User: The target is an arylamine N-acetyltransferase from Bacteroidota: MKLPNYLHRIGYDQTPAVTEETLFALHKAHVLQVPFENLDVIAKIPIELDQERFYHKIVTNGRGGICYELNGAFKLLLDSIGIESFFISCNVYVPAMDFYGADFGHIALITKLGEEQYLVDVGFGDVFIEPLKLLYDSPQEQFGTFYRFSRLTGGEVLLEKSEDGVEYRKMFKFKAIPRQLQEFAALCEFHQHAPQAPFNKQAICTRPTPEGRVTLTPNTLIVSHGKDKQEHAIASEDTFNELLAQHFNIKLQPSF

The starting binder is a nanobody: EVQLVESGGGLVQAGGSLRLSCAASGFTFSKYAMYWYRQAPGKEREWVAAILSSGLTAYADSVKGRFTISRDNSKNTVYLQMNSLKPEDTAVYYCNVGVLTKSYDFKYYWGQGTQVTVSS

Backbone model:
Amino acid sequence: MKLPNYLHRIGYDQTPAVTEETLFALHKAHVLQVPFENLDVIAKIPIELDQERFYHKIVTNGRGGICYELNGAFKLLLDSIGIESFFISCNVYVPAMDFYGADFGHIALITKLGEEQYLVDVGFGDVFIEPLKLLYDSPQEQFGTFYRFSRLTGGEVLLEKSEDGVEYRKMFKFKAIPRQLQEFAALCEFHQHAPQAPFNKQAICTRPTPEGRVTLTPNTLIVSHGKDKQEHAIASEDTFNELLAQHFNIKLQPSF
Amino acid sequence: EVQLVESGGGLVQAGGSLRLSCAASGFTFSKYAMYWYRQAPGKEREWVAAILSSGLTAYADSVKGRFTISRDNSKNTVYLQMNSLKPEDTAVYYCNVGVLTKSYDFKYYWGQGTQVTVSS
């Protein structure tokens, strides 16, 4: 892990410090530059839970990744700067069935700066742009989106999201309990291989932009700007690879 | 139709053991991860254990080292061996599977549940 290379990868050109300002700038820079993508899962390339391998994939090879890879690499960045953080296990809410998924199905970070704690997540596909302070029952707005934490029984915390500040939807819940990366192995395997895993259906590469979001699948490019969406059909692998390079700066090796 | 039928619940003293079974039908059992959840009175349903089609297992912290999930693909059955039971393990235990539909959405199925009561 080489700190200057990581900072360059995400377009961060200031001297980092152990401050809230640095944490928020790094989180935003990472989310805007490093996409969520499942291309290795679709290509049947194993994802091993090794933070240095995550760093090489994301920083050296210019890729994105799934939640374990993204937050695993980001923790290396925070550690190298001296911002204290630990992994947490998150249970993703499944609206269609009104329940939460398994422990270790999603990974995020809690950071500590002085007496303040923040939820950090650069790996949730529909991700918040800046860290969220662990304040309860008080909405926090960023870039027109509203977030709220609620305490549940048993030490659990629920994160909710709203596009209008009125109607909130559940995102995931967690306990602020430090976890080791190895504890996520079974669910990482699930995401790679189980037919019920959403990331095993088709290739997706997505990131927020200052104007909205860009999302690429084998058949479609979606570019959004506020409420406006432009969808472009994709008819060939060559076009998919061109758009992948154009919008995400990702160049894949031939599939055989 | 997908069906899940749990059995093996009952009353047991603290420190005792129970083995739950979930008989599955209506889908290709060997292809899918299987899950155990539980719901104690007045609480939300919570995840307990999972077993993947590969045989890899995962457990909630509250049951690690005490519970073992296993599967027998020849019988389309998933099991939960529960050892060193505590009063806080008292709950209705549910078997669960998510099956991918033709429209590429998951549909989630639950058994009726089996009651486990652990007396102190």
């Amino acid at each position: 892990m080489k700190l200057p290379n990581y900072l360059h990868r995400i377009g961060y050109d200031q001297t980092p410090a152990v401050t809230e300002e640095t944490l928020f700038a790094l989180h935003k820079a990472h989310v805007l530059q490093v996409p969520f993508e499942n291309l290795d899962v679709i290509a049947k390339i194993p994802i091993e839970l090794d933070q240095e391998r995550f760093y090489h994939k994301i920083v050296t090879n210019g890729r994105g990744g799934i939640c374990y890879e993204l937050n695993g690499a980001f923790k290396l960045l925070l550690d190298s700067i001296g911002i204290e953080s630990f992994f947490i296990s998150c249970n993703v809410y499944v609206p269609a069935m009104d329940f939460y998924g398994a422990d270790f199905g999603h990974i995020a970070l809690i950071t500590k700066l002085g007496e303040e704690q923040y939820l950090v997540d650069v790996g949730f596909g529909d991700v918040f742009i800046e860290p969220l302070k662990l304040l309860y029952d008080s909405p926090q707005e960023q870039f027109g989106t509203f977030y709220r934490f609620s305490r549940l029984t048993g030490g659990e915390v629920l994160l909710e999201k709203s596009e209008d500040g009125v109607e909130y939807r559940k995102m995931f819940k967690f306990k602020a309990i430090p976890r080791q990366l190895q504890e996520f192995a079974a669910l990482c395997e699930f995401h790679q291989h189980a037919p019920q895993a959403p990331f095993n259906k088709q290739a997706i590469c997505t990131r927020p932009t200052p104007e909205g979001r860009v999302t690429l699948t084998p058949n479609t490019l979606i570019v959004s700007h506020g409420k406006d969406k432009q969808e472009h059909a994709i008819a060939s692998e060559d076009t998919f690879n061109e758009l992948l390079a154009q919008h995400f700066n990702i160049k894949l090796q031939p599939s055989f | 139709e997908v069906q899940l039928v749990e059995s093996g619940g009952g009353l047991v003293q603290a420190g005792g053991s129970l083995r739950l079974s979930c008989a599955a039908s209506g889908f290709t059992f060997s292809k899918y991860a299987m899950y155990w959840y539980r719901q104690a009175p007045g609480k939300e349903r919570e995840w307990v254990a999972a077993i993947l089609s590969s045989g890899l297992t995962a457990y909630a912290d509250s049951v690690k080292g005490r519970f073992t999930i296993s599967r027998d693909n020849s019988k389309n059955t998933v099991y939960l061996q529960m050892n060193s039971l505590k009063p806080e393990d008292t709950a209705v235990y549910y078997c669960n599977v998510g099956v991918l539909t033709k429209s590429y959405d998951f549909k989630y199925y639950w058994g009726q549940g089996t009651q486990v009561t652990v007396s102190s």

Where do they meet?

Advisor: Every structure and binding outcome here is computed from a model of the interface, not measured. Numbering runs sequentially along each chain, with no antibody scheme.

The target offers a strand-and-loop patch from V94 to F104, a helix bearing A186, L187, E189 and F190, and loop residues including R179, P195, Q196 and K201. The nanobody's framework and CDR3 cover the patch, CDR2 lies against the helix, and CDR1 and CDR3 meet the loop around target Q196.

User: In the first round, is complex formation favoured or disfavoured by Y32→R in the binder?

Advisor: Disfavoured, the model predicts. In CDR1, Y32 rests against target P195 and Q196. Arginine keeps only P195, and although binder Y35 gains packing on target F190, a flexible, charged chain seems a poor replacement for the ring. The starting design remains the current lead.

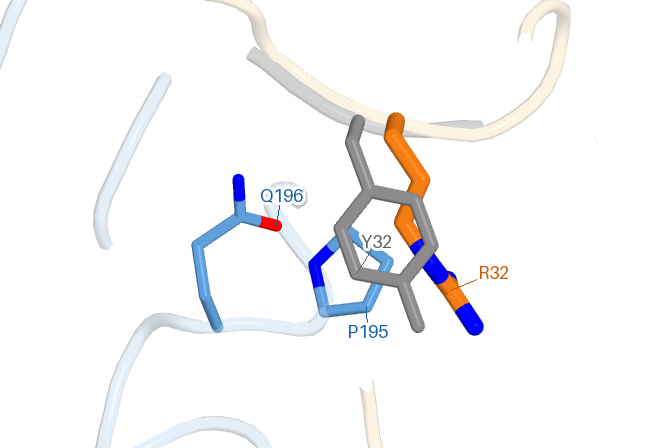
Y32→R, with the old side chain gray, the new one orange, and target P195 and Q196 blue. Only one of the repeated predictions is pictured each time, with dashes for its possible hydrogen bonds; the description keeps to bonds found in a majority of the models.

User: True or false: Y104→W would favour binding.

Advisor: False; it is predicted to weaken binding. This CDR3 tyrosine hydrogen-bonds to target K201 through its backbone, while tryptophan cannot be placed reliably. A backbone bond needs no particular side chain, so the contacts leave the loss unexplained.

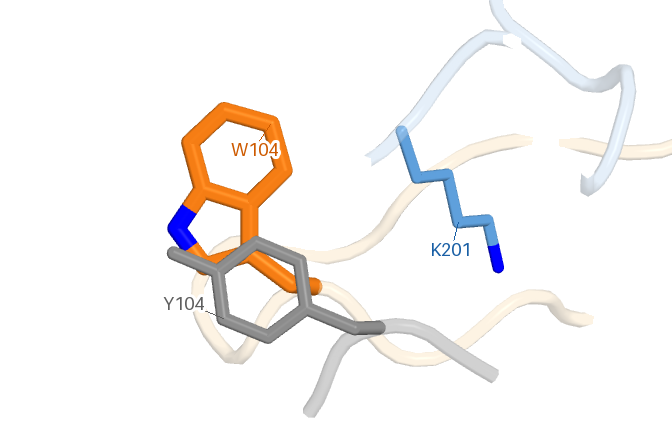
Y104→W beside target K201.

User: What happens to binding with L52→W?

Advisor: Predicted binding deteriorates sharply. L52 in CDR2 lies against target E189 and F190, and the tryptophan has no dependable placement. Its rigid double ring is probably too bulky to sit against the helix.

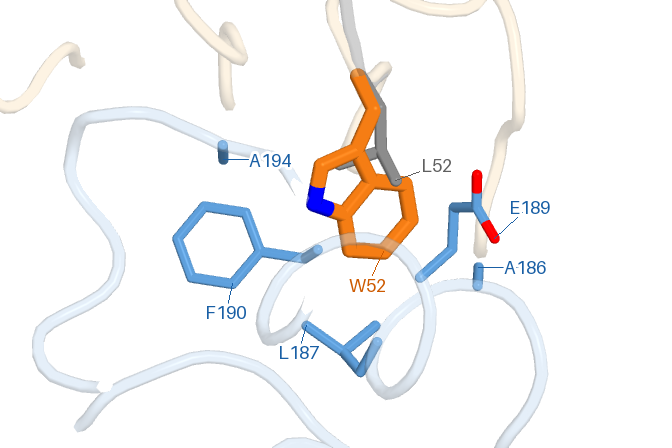
L52→W, laid onto the earlier design's pose, with target A186, L187, E189, F190 and A194.

User: Is complex formation favoured or disfavoured by A58→I?

Advisor: Disfavoured in the prediction. A58 in CDR2 only grazes target A186 and L187, and where isoleucine would sit is uncertain. There may be too little room for a branched side chain, even a hydrophobic one.

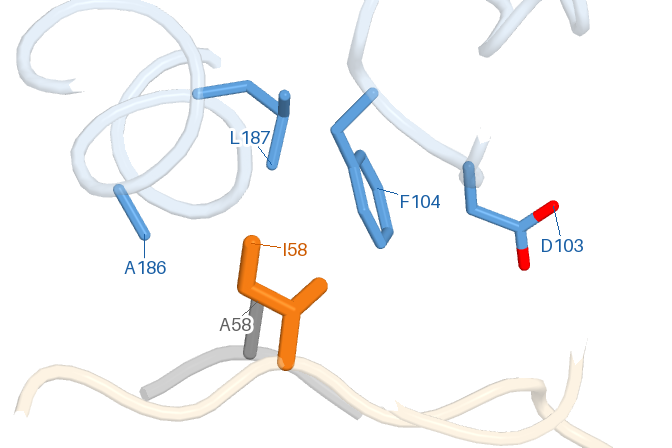
A58→I among target D103, F104, A186 and L187.

User: True or false: relative to the current lead, L100→P would favour binding.

Advisor: False; predicted binding is about the same. In CDR3, leucine contacts target K201, whereas proline contacts target Q196. Meanwhile K201 gains a backbone hydrogen bond with binder S103 and packing from binder F106, which may even out the exchange. The lead keeps leucine.

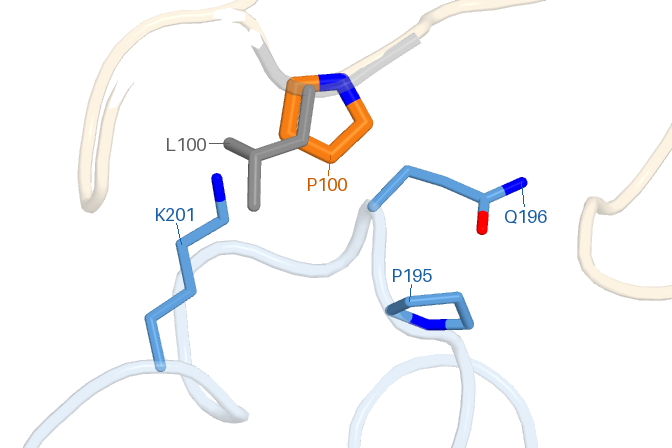
L100→P with target P195, Q196 and K201.

User: What happens when the binder carries G98→H?

Advisor: Binding is expected to deteriorate greatly. G98 in CDR3 just brushes target Q196, and the model finds no settled position for histidine. A ring where there was no side chain plausibly crowds the interface.

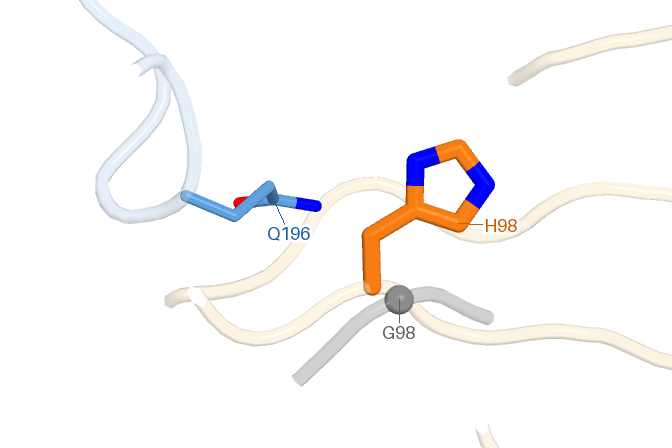
G98→H near target Q196.

User: Does Y108→V favour or disfavour the complex?

Advisor: It strongly disfavours it, by the model's account. Y108 in CDR3 packs against target V94, M97 and F99, while valine has no reliable pose. It is probably too short to span the hydrophobic patch that the ring covers.

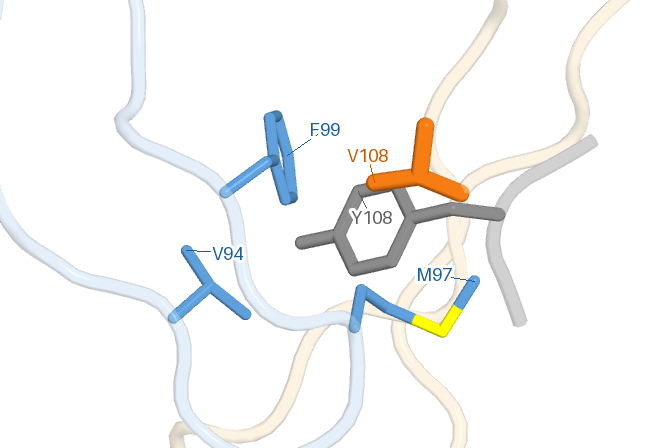
Y108→V with target V94, M97 and F99.

User: True or false: Y32→N would favour binding.

Advisor: False; computed binding is weaker. Tyrosine's contacts with target P195 and Q196 give way to an uncertain placement. Aromatic rings stack well on proline, and asparagine, like arginine, probably lacks the broad, flat surface this spot suits.

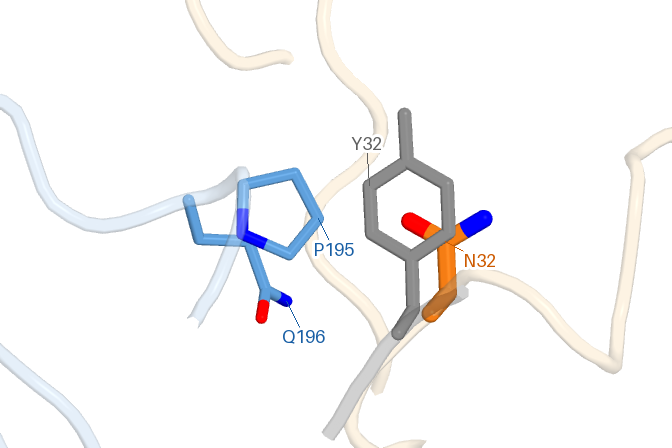
Y32→N beside target P195 and Q196.

User: What does Y35→V do to binding?

Advisor: Modelled binding deteriorates. Y35 in CDR1 lightly touches target A102, F190 and Q196, and valine's position is unresolved. Even with such light contact, the ring may fill space that valine leaves empty.

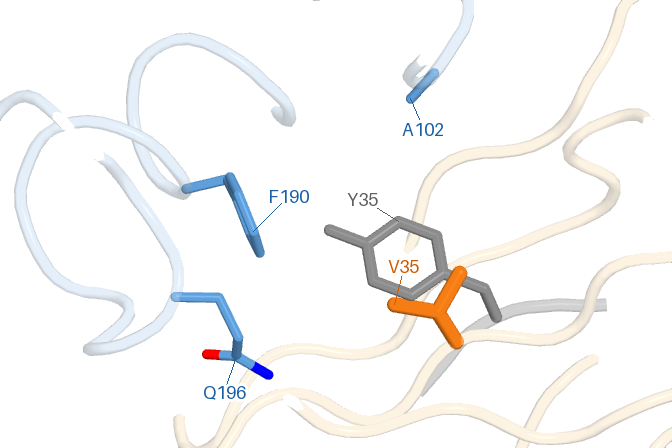
Y35→V with target A102, F190 and Q196.

User: Is complex formation favoured or disfavoured by L52→M?

Advisor: Favoured, according to the prediction. Leucine lies on target E189 and F190, and methionine on A186 and F190. Elsewhere, binder Y35 now packs against target A102, and binder D61 is no longer close to the like charge of target E183. A flexible, unbranched chain may follow the helix better than leucine or tryptophan can. This variant becomes the current lead.

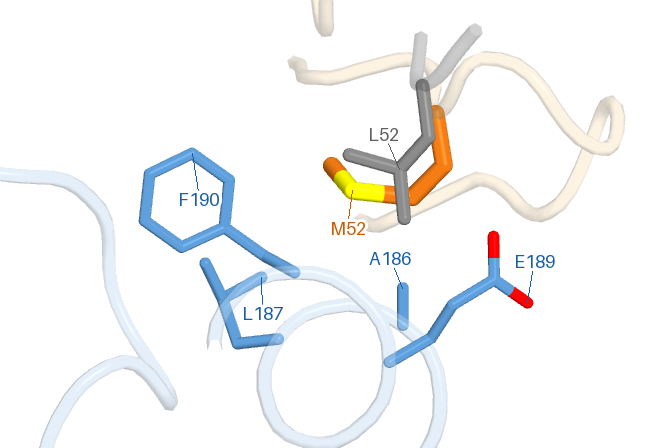
L52→M against target A186, L187, E189 and F190.

User: True or false: on this new lead, A58→D would favour binding.

Advisor: False; predicted binding is far weaker. Alanine here skims target F104, A186 and L187, and aspartate cannot be placed with confidence. Burying a charge among nonpolar groups is costly, and together with the isoleucine round, this suggests a position suited to something small and neutral.

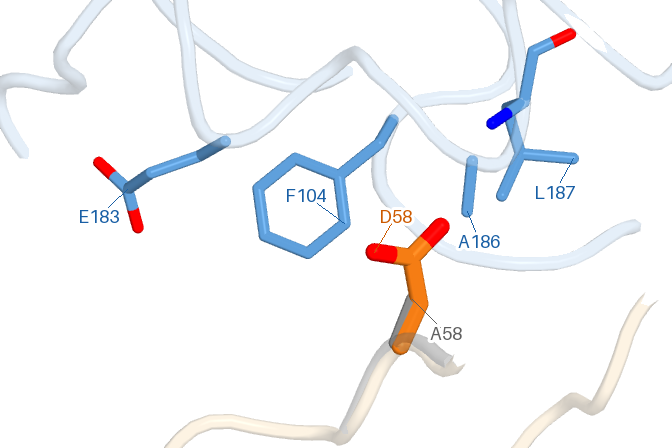
A58→D, laid onto the earlier design's pose, with target F104, E183, A186 and L187.

User: What happens to binding with G98→A?

Advisor: It is expected to stay about level. Alanine makes the same glancing contact with target Q196 as glycine. A methyl group apparently fits where histidine does not, but adds little, so the lead keeps glycine.

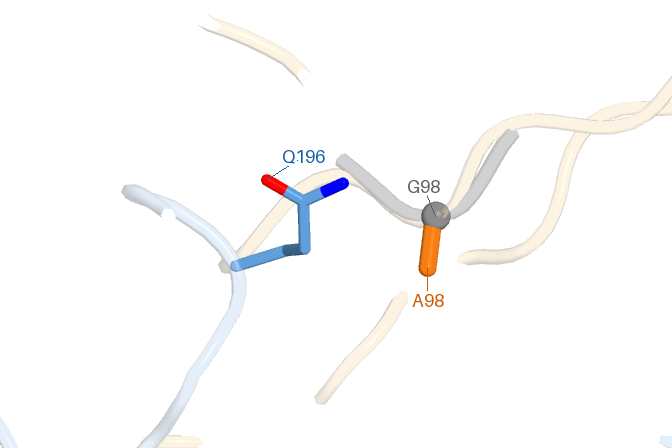
G98→A near target Q196.

User: Does Y104→E favour or disfavour the complex?

Advisor: It is predicted to favour it. In the current lead, Y104 has no persistent contact with the target, and glutamate makes none either, so contacts do not explain the gain. Longer-range electrostatics or an effect on the loop's shape is possible. E104 is carried forward with M52.

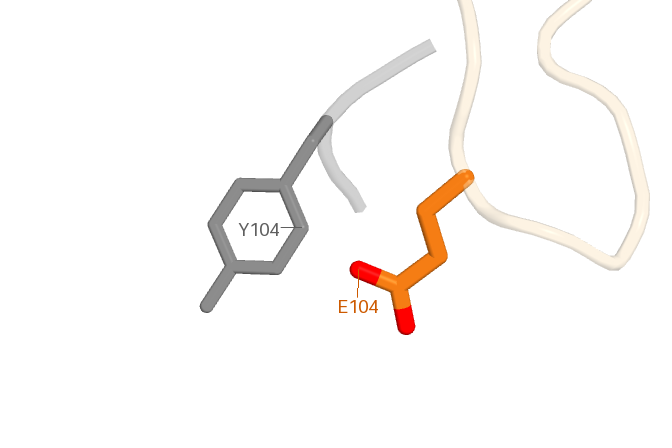
Y104→E, with the old binder laid onto the new pose and no target residue close enough to draw.

User: True or false: Y35→F would favour binding.

Advisor: True, in the model. Both rings sit against target A102 and F190, so the substitution removes only the hydroxyl. That polar group may be unwelcome between nonpolar neighbours, while the valine round suggests the ring itself matters. F35 joins the current lead.

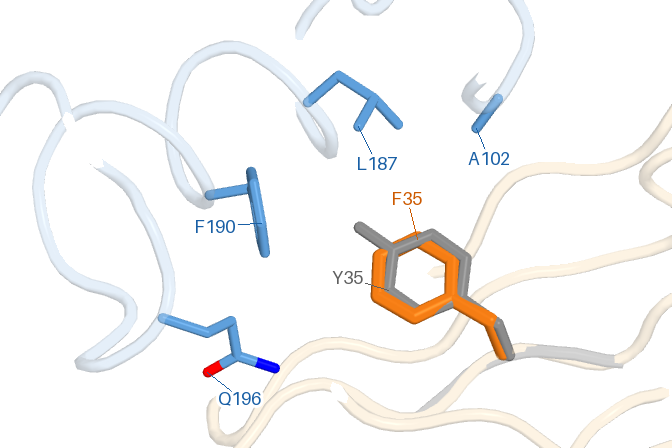
Y35→F among target A102, L187, F190 and Q196.

User: What happens when the binder carries Y32→L?

Advisor: Predicted binding deteriorates. Leucine reaches target P195 and Q196 just as tyrosine does, so the partners alone do not account for it. Taken with arginine and asparagine, it suggests that the aromatic ring offers something hydrophobicity alone does not. Y32 stays.

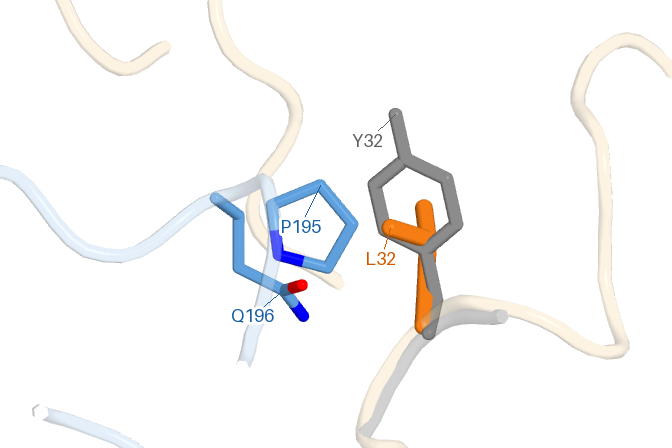
Y32→L beside target P195 and Q196.

User: Which design comes out best overall?

Advisor: The one combining Y35→F, L52→M and Y104→E. Its predicted binding is far better than the starting design's, and its interface is modelled with confidence.

Its sequence is: EVQLVESGGGLVQAGGSLRLSCAASGFTFSKYAMFWYRQAPGKEREWVAAIMSSGLTAYADSVKGRFTISRDNSKNTVYLQMNSLKPEDTAVYYCNVGVLTKSEDFKYYWGQGTQVTVSS

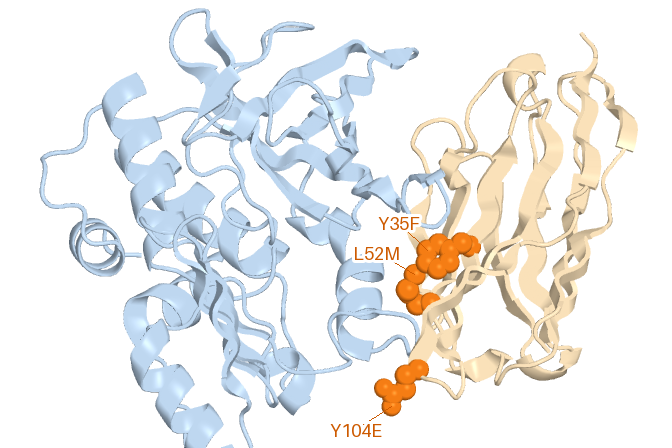
The whole final complex, with the target pale blue, the binder pale orange and the side chains that differ from the start as orange spheres.

User: What does this target want from a binder?

Advisor: The predictions favour aromatic cover for its nonpolar surfaces. Binder Y108 spans target V94, M97 and F99, binder Y32 lies on target P195 and Q196, and binder F35, a ring without a hydroxyl, meets target A102 and F190. Against the helix, they favour flexible methionine at binder position 52, which in the final model reaches target A186, E189 and F190.

Other modelled contacts go untested by substitution. In the framework, Y37 and W110 pack against target F99, W47 covers target A102 to F104, and D61 forms a salt bridge with target R179. Binder L56 leans on the helix, and hydrogen bonds join binder Y37 to the backbone of target Y100, the backbone of binder A33 to target Q196, and binder S54 to target E189.

Elsewhere on the binder, the predictions favour alanine at 58 and glycine or alanine at 98, accept leucine or proline at 100, and prefer glutamate to tyrosine or tryptophan at 104, for unclear reasons. They argue against giving up the rings at 32, 35 and 108, forcing large rings into 52 or 98, and putting bulk or negative charge at 58.